Side-chain substitutions in a minibinder against tRNA pseudouridine synthase A

The surface that this binder covers on tRNA pseudouridine synthase A, from Mycoplasma capricolum subsp. capricolum, consists mostly of beta strands, bordered by loops and part of a helix. It mixes aliphatic and aromatic side chains with polar and charged ones. All structures and outcomes described here are computed predictions, and none comes from an experiment.

The target sequence is: MKTGILLTLCYDGSNYHGWINQTNSISTQTVLNKAIKKVIKTSEFKTIGASKTDANVHALDQKVLLIIYFTPILEKFINAINKALPEDIRILNAKFVDPNFNIREVDYKIYNYYINDHKFDIFTNRYEYFWKHSKIDILKLQEIFNLFIGEHEFKLFSGLKENEWDNYQTKRIIDDIKVLRINNKVVIQFKATGFIRYQIRIIIANCLNAYLNYKVNINTLTEMLQGIGKKTPFIIKAKGLVLQEIKFK

The starting binder, of 66 residues, is: ADEELARILDEHPLDPDGQPVDGDNAAFVRRIEESGVWRAFGFASAAEMARFLRRAYAWIFYGRRR

Structure prediction before any mutation:
Amino acid sequence: MKTGILLTLCYDGSNYHGWINQTNSISTQTVLNKAIKKVIKTSEFKTIGASKTDANVHALDQKVLLIIYFTPILEKFINAINKALPEDIRILNAKFVDPNFNIREVDYKIYNYYINDHKFDIFTNRYEYFWKHSKIDILKLQEIFNLFIGEHEFKLFSGLKENEWDNYQTKRIIDDIKVLRINNKVVIQFKATGFIRYQIRIIIANCLNAYLNYKVNINTLTEMLQGIGKKTPFIIKAKGLVLQEIKFK
Amino acid sequence: ADEELARILDEHPLDPDGQPVDGDNAAFVRRIEESGVWRAFGFASAAEMARFLRRAYAWIFYGRRR
């Protein structure tokens, strides 16, 4: 008997090499799978994440389809898995779903990136990028990010190698990007159905460098959004990035 | 515009889950609407800006009264 369970998962990504199972690396999915195996005492299950978060990226609302072959008492089952999980990963909620639930059929995802352009804070530094320049002009930065809203060619703003370009949909739609100051931190919020590997972090790094007039300008970014030119080496640290929300259709 | 947003968040603090501490989301939205600040930041409505703020307010904003 095949059972589908949709998990809502949160994690501090600081000690993990991303979501995806990897040989020779500790991933969030590997740790989740280990905890599930400890509880059900078999490898006969499958987990599918809605979003593949990079190394050191955090999540407040990762969604995971769990497929198992019995019907558990859900609350007791989740409590047992949480007891087997380390303190930096936790199942927040679970519900039964059709085993064929399409976890890829997403209405939108929200990611937040946090920048501290105020004084250094040792207690939050693991979760934000410390900006060592003059206080950010929010409206100026917003104008640069506006270039990236809508449908564009994002292959030059991705971690895809050139030999991967033909095998992936690199023309994507970003529904919105908003930049606001909240409690002395700059928050950059991205909304789209999905993102390419490293896309958000590469976009942020290039926009911040354009803001600083450092090695990239608006014309370069505009050409890159048409697929013209070369990738820059710029990518912002993962630690400021949080998968905030996933909404299914 | 930044200064007006800061005043709104001082008047209507959000908890770590992004909810108004007093539970009054309608007052929060109304304050944003009356300020007009949502237009300056390119939102389509005060309600849209309120959703952004609640989604952006996260556990890393220790001392959420500020």

Most of the binder's contacts come from its fourth helix. Binder F52, L53 and Y57 lie against target I182, binder R55 forms a salt bridge with target E245, and binder W59 and I60 meet target Y127 and Y114, respectively. Each mutant is made from the template, meaning the best design so far, and is compared with it.

The first mutant carries G63V, and its predicted binding to the target is about unchanged. Position 63 lies late in the binder's fourth helix, and here neither glycine nor valine makes a steady contact with the target. The starting design remains the template.

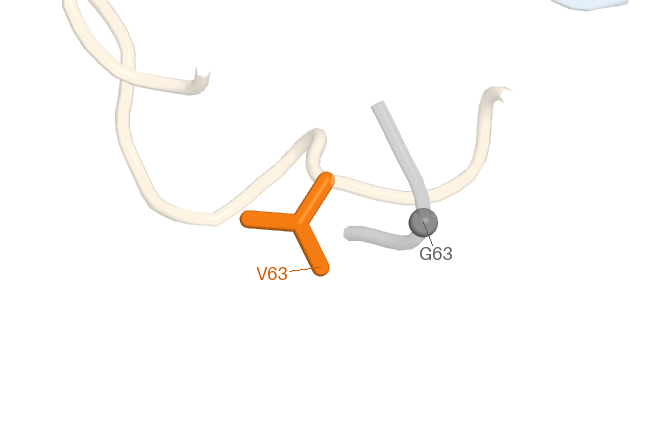
G63V, with the old residue in gray and the new in orange; target residues, blue in the close-ups, are too distant to be drawn here. Dashes in these pictures mark polar contacts in a single prediction; the discussion ignores those that don't recur across predictions.

The mutant combining E48M and L53F, both in the fourth helix, is expected to bind less tightly than the template. Binder E48 sits near the like charge of target D176, and binder L53 touches target I182. The mutant cannot be placed reliably on the target, so its contacts offer no explanation, and neither substitution is kept.

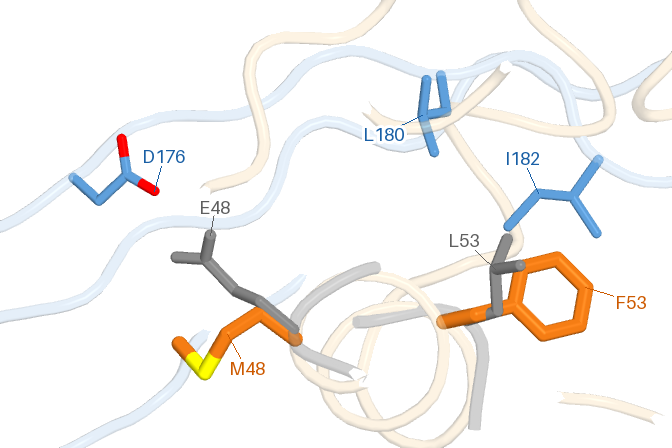
L53F and E48M, laid onto the template's pose, with target D176, L180 and I182.

L53I alone is computed to give a better binder. Leucine touches only target I182, whereas isoleucine also reaches target L180, as binder M49 now does. Moving the branch closer to the backbone keeps the side chain hydrophobic and apparently improves its fit to this aliphatic patch. The mutant becomes the template.

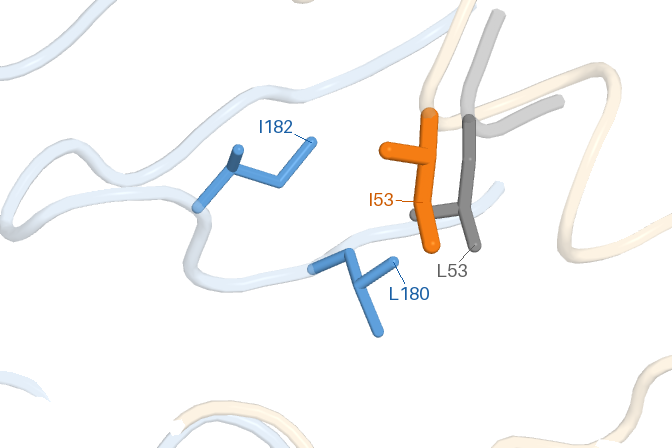
L53I beside target L180 and I182.

With D2E and R55Q together, the binder's predicted affinity rises. In the first helix, E2 keeps the aspartate's contact with target I138 and its salt bridge to target R181. Binder Q55 gives up the arginine's salt bridge and its hydrogen bond to target Y108, and instead hydrogen bonds to target Q189 and E245. An amide, both donor and acceptor, plausibly suits these polar neighbors, although the credit cannot be assigned to either substitution. Binder Y62 and R64 lose contacts, but the pair is carried forward.

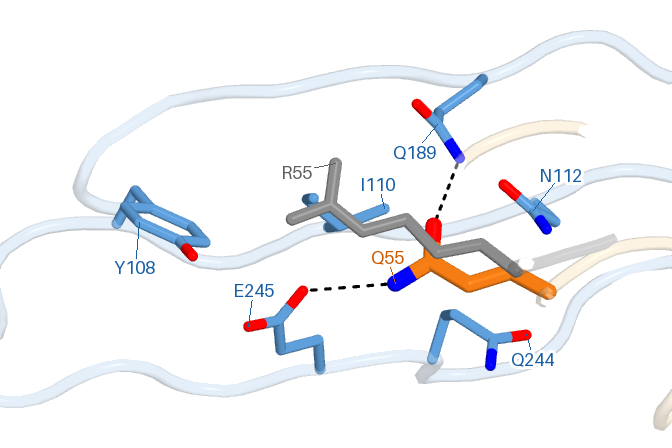
R55Q among target Y108, I110, N112, Q189, Q244 and E245.

V37I with Q55K is a predicted impairment. Binder position 37, in the third helix, has no steady target contact before or after. Lysine at 55 stays against target Q244 but loses the hydrogen bonds to target Q189 and E245. That loss may matter, but so may extra bulk at 37 within the binder's own fold. The template is unchanged.

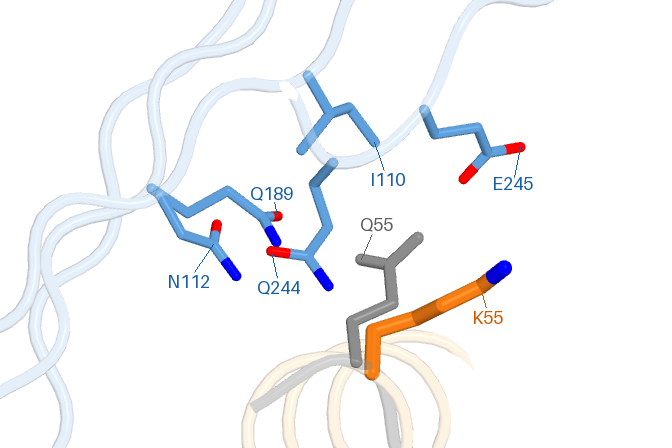
Q55K among target I110, N112, Q189, Q244 and E245.

Predicted binding after W59N and I60N is greatly reduced. In the template, W59 spreads across target H58, L60, Y114, Y127 and V242, while I60 rests on target Y114, I182 and K185. Asparagine at 59 reaches only Y114, and at 60 it finds no steady partner. Small polar side chains presumably leave this largely nonpolar surface uncovered, and the pair is discarded.

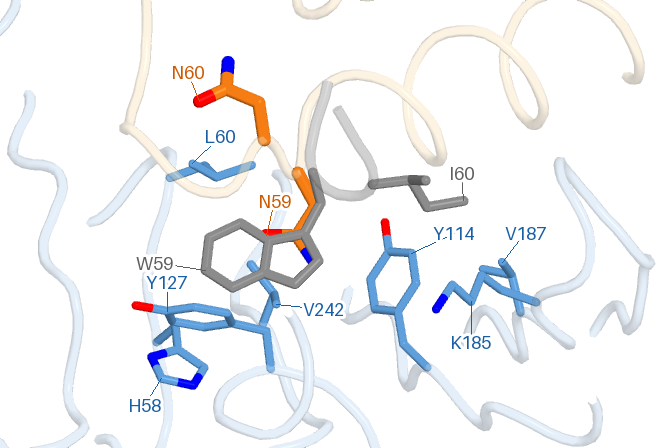
W59N and I60N with target H58, L60, Y114, Y127, K185, V187 and V242.

The G63V mutant, made now on a template carrying L53I, D2E and R55Q, is expected to bind more tightly. Where glycine makes no steady contact, valine lies against the target loop residues T124 and Y127. This packing seems to outweigh the loss of a hydrogen bond from binder W59 to the backbone of target Y127. The same substitution is neutral in the starting design, so its value appears to depend on the rest of the binder. V63 joins the template.

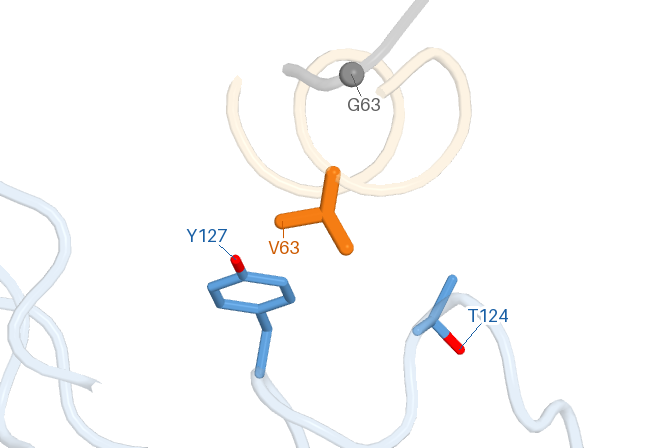
G63V beside target T124 and Y127.

Q55H with A56V is computed to give a much worse binder. Histidine keeps a hydrogen bond to target E245 but not to Q189. Valine touches target I182 and V187, just as alanine does, yet binder I60, a helical turn away, loses its hold on target Y114, I182 and K185. One reading is that added bulk props the helix off the strands, though either substitution could be responsible. Both are dropped.

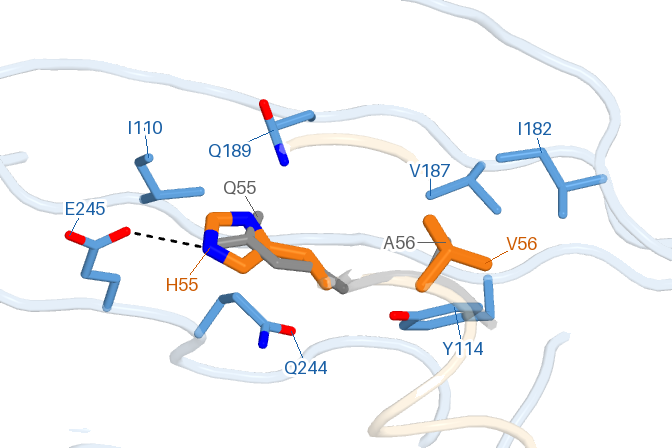
Q55H and A56V with target I110, Y114, I182, V187, Q189, Q244 and E245.

When the binder is modified by W59Y, its predicted affinity holds steady. Tyrosine retains target Y114 and V242 but lets go of H58, L60 and Y127. A smaller aromatic ring seems to cover enough of this surface. With nothing gained, the template keeps W59.

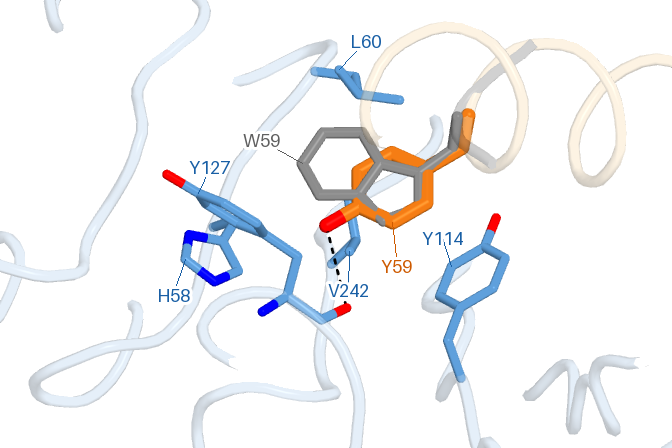
W59Y among target H58, L60, Y114, Y127 and V242.

F52M with Q55K makes little difference to modelled binding. Methionine lies against target K178, L180, V187 and Q189, as phenylalanine does, which suggests that a flexible hydrophobic chain can stand in for the ring. Lysine loses the glutamine's hydrogen bonds and only grazes the target, with no evident net cost in this pairing. The template stays as it is.

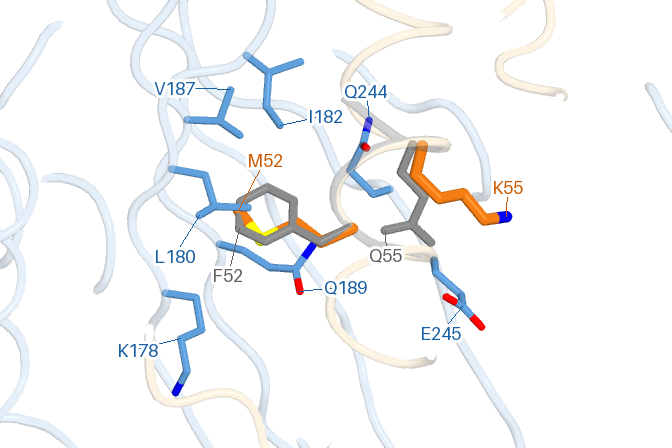
F52M and Q55K with target K178, L180, I182, V187, Q189, Q244 and E245.

Predicted binding after F52W is sharply reduced. Tryptophan keeps target K178 and Q189 but leaves L180 and V187 for I110 and K191. Binder Q55 also loses its hydrogen bond to target Q189, and binder A56 its contact with target I182. The indole is probably too large for the space that phenylalanine or methionine occupies, and disturbs its neighbors in settling elsewhere. F52 is retained.

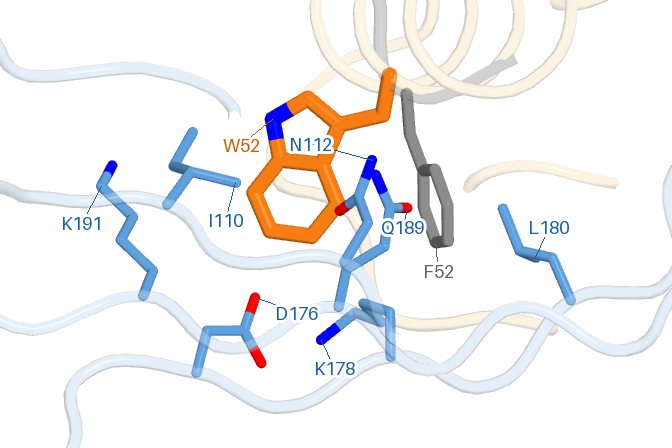
F52W among target I110, N112, D176, K178, L180, Q189 and K191.

The mutant carrying I53V and I60S is expected to bind less tightly than the template. Valine at 53 still touches target I182. Serine at 60 exchanges the isoleucine's packing against target Y114, I182 and K185 for contact and a hydrogen bond with target N183, while binder W59 slips from target H58. Lost nonpolar contact at 60 is a likely cause, but the smaller residue at 53 may contribute. Neither is carried forward.

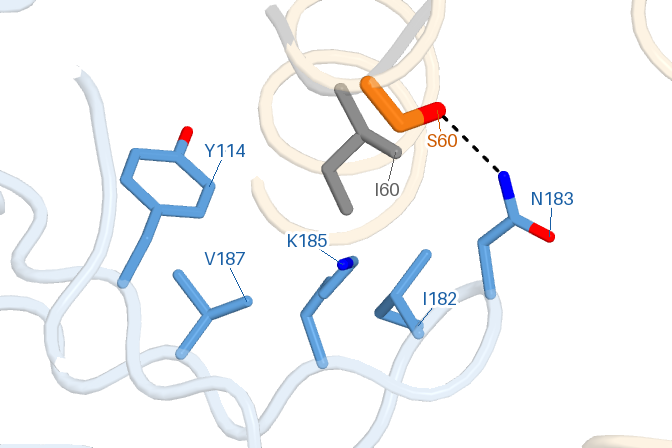
I60S among target Y114, I182, N183, K185 and V187.

I60F is computed to give a worse binder. Phenylalanine keeps the isoleucine's partners and adds target N183, so these contacts do not explain the result. Nearby, target I182 gains binder F52 and loses binder A56, a hint that the helix shifts to accommodate the ring. Touching more of the target need not mean fitting it better, and I60 stays.

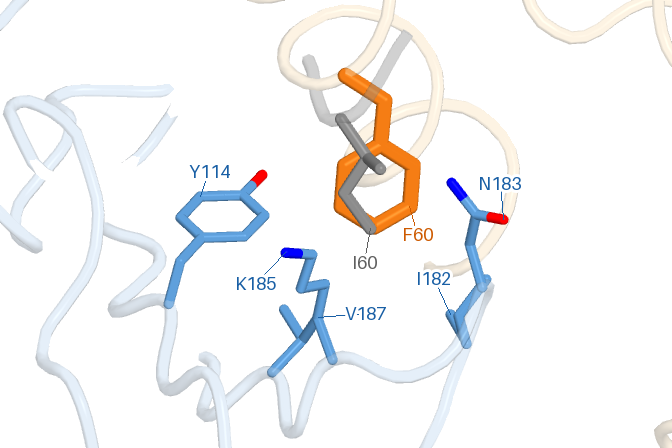
I60F among target Y114, I182, N183, K185 and V187.

With R51K and F61E, both in the fourth helix, predicted affinity rises. Lysine preserves the arginine's hydrogen bond to target Y108 and salt bridge to target E245. At 61, a phenylalanine that only brushes target N183 gives way to a glutamate that hydrogen bonds to it. A polar partner for that loop amide is a plausible source of the gain, although neither substitution is tested alone. Both enter the template.

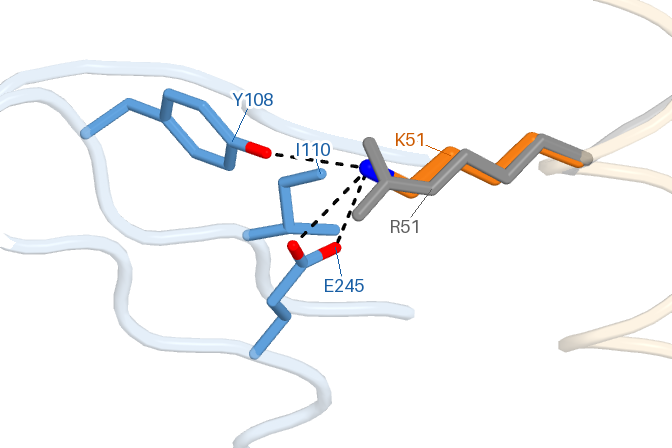
R51K beside target Y108, I110 and E245.

W59Y on this new template is predicted to be neutral. Tyrosine touches target L60, Y114 and V242, but lacks the tryptophan's contacts with H58 and Y127. The agreement between two backgrounds supports the idea that either aromatic residue serves here. W59 remains.

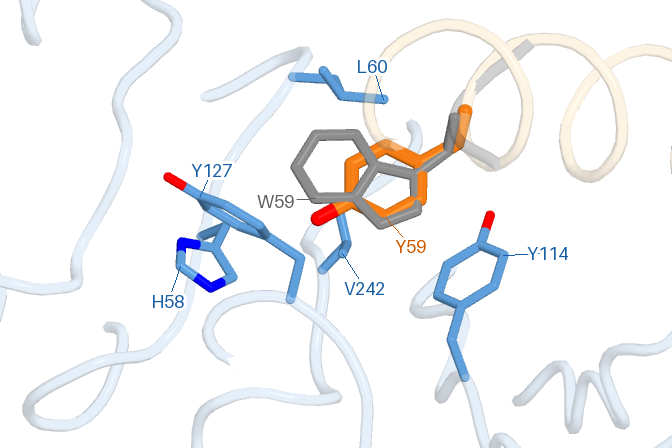
W59Y with target H58, L60, Y114, Y127 and V242.

Modelled binding after Y57V is about the same. The tyrosine, in the fourth helix, rests against target I182 and N183, which the shorter valine scarcely reaches. Those contacts therefore seem to contribute little from this position, and the template is unchanged.

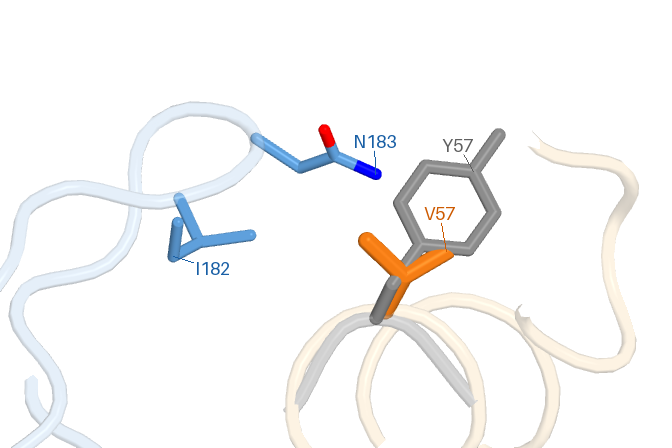
Y57V beside target I182 and N183.

The single mutant Q55K is expected to bind about as well as the template. Lysine forfeits the hydrogen bonds to target Q189 and E245 and only skims target Y114 and Q244. Binder K51 also loses its bond to target Y108, and binder F52 replaces I53 and A56 against target I182. The glutamine's bonds thus appear dispensable here. This casts suspicion on V37I in the earlier pairing, though the templates differ. Q55 is kept.

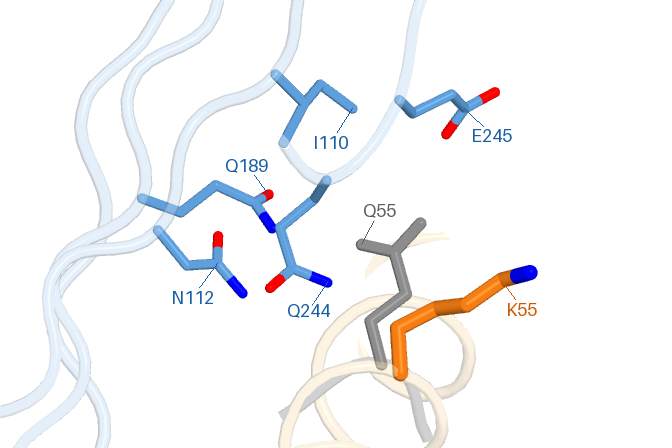
Q55K with target I110, N112, Q189, Q244 and E245.

The best design of the series carries D2E, R51K, L53I, R55Q, F61E and G63V. Its interface is modelled with confidence, and it is predicted to bind far better than the starting design.

Its sequence is: AEEELARILDEHPLDPDGQPVDGDNAAFVRRIEESGVWRAFGFASAAEMAKFIRQAYAWIEYVRRR

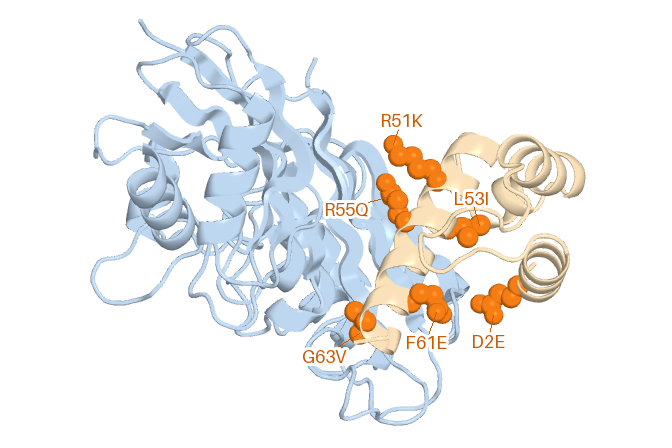
The whole final complex, with the target in pale blue, the binder in pale orange and the side chains that differ from the start as orange spheres.

Against this target, the predictions favor a helix with a closely fitted hydrophobic face. Binder position 52 suits phenylalanine, or apparently methionine, over target L180 and V187. Isoleucine is preferred at binder positions 53 and 60, around target I182, with a small alanine between them at 56. Position 59 takes tryptophan or tyrosine against target Y114 and V242, and valine at 63 can extend the face to target T124 and Y127 when the rest of the binder allows.

Around that face, the predictions favor polar partners for polar target residues: binder K51 for Y108 and E245, binder Q55 for Q189 and E245, and binder E61 for N183. Evidence for these, as for binder E2, comes from paired substitutions, and position 55 tolerates lysine, much as 57 tolerates valine. The predictions disfavor oversized residues, namely tryptophan at 52 and phenylalanine at 60. From paired substitutions they also caution against small polar residues at 59 and 60, histidine at 55 with valine at 56, and methionine at 48 with phenylalanine at 53.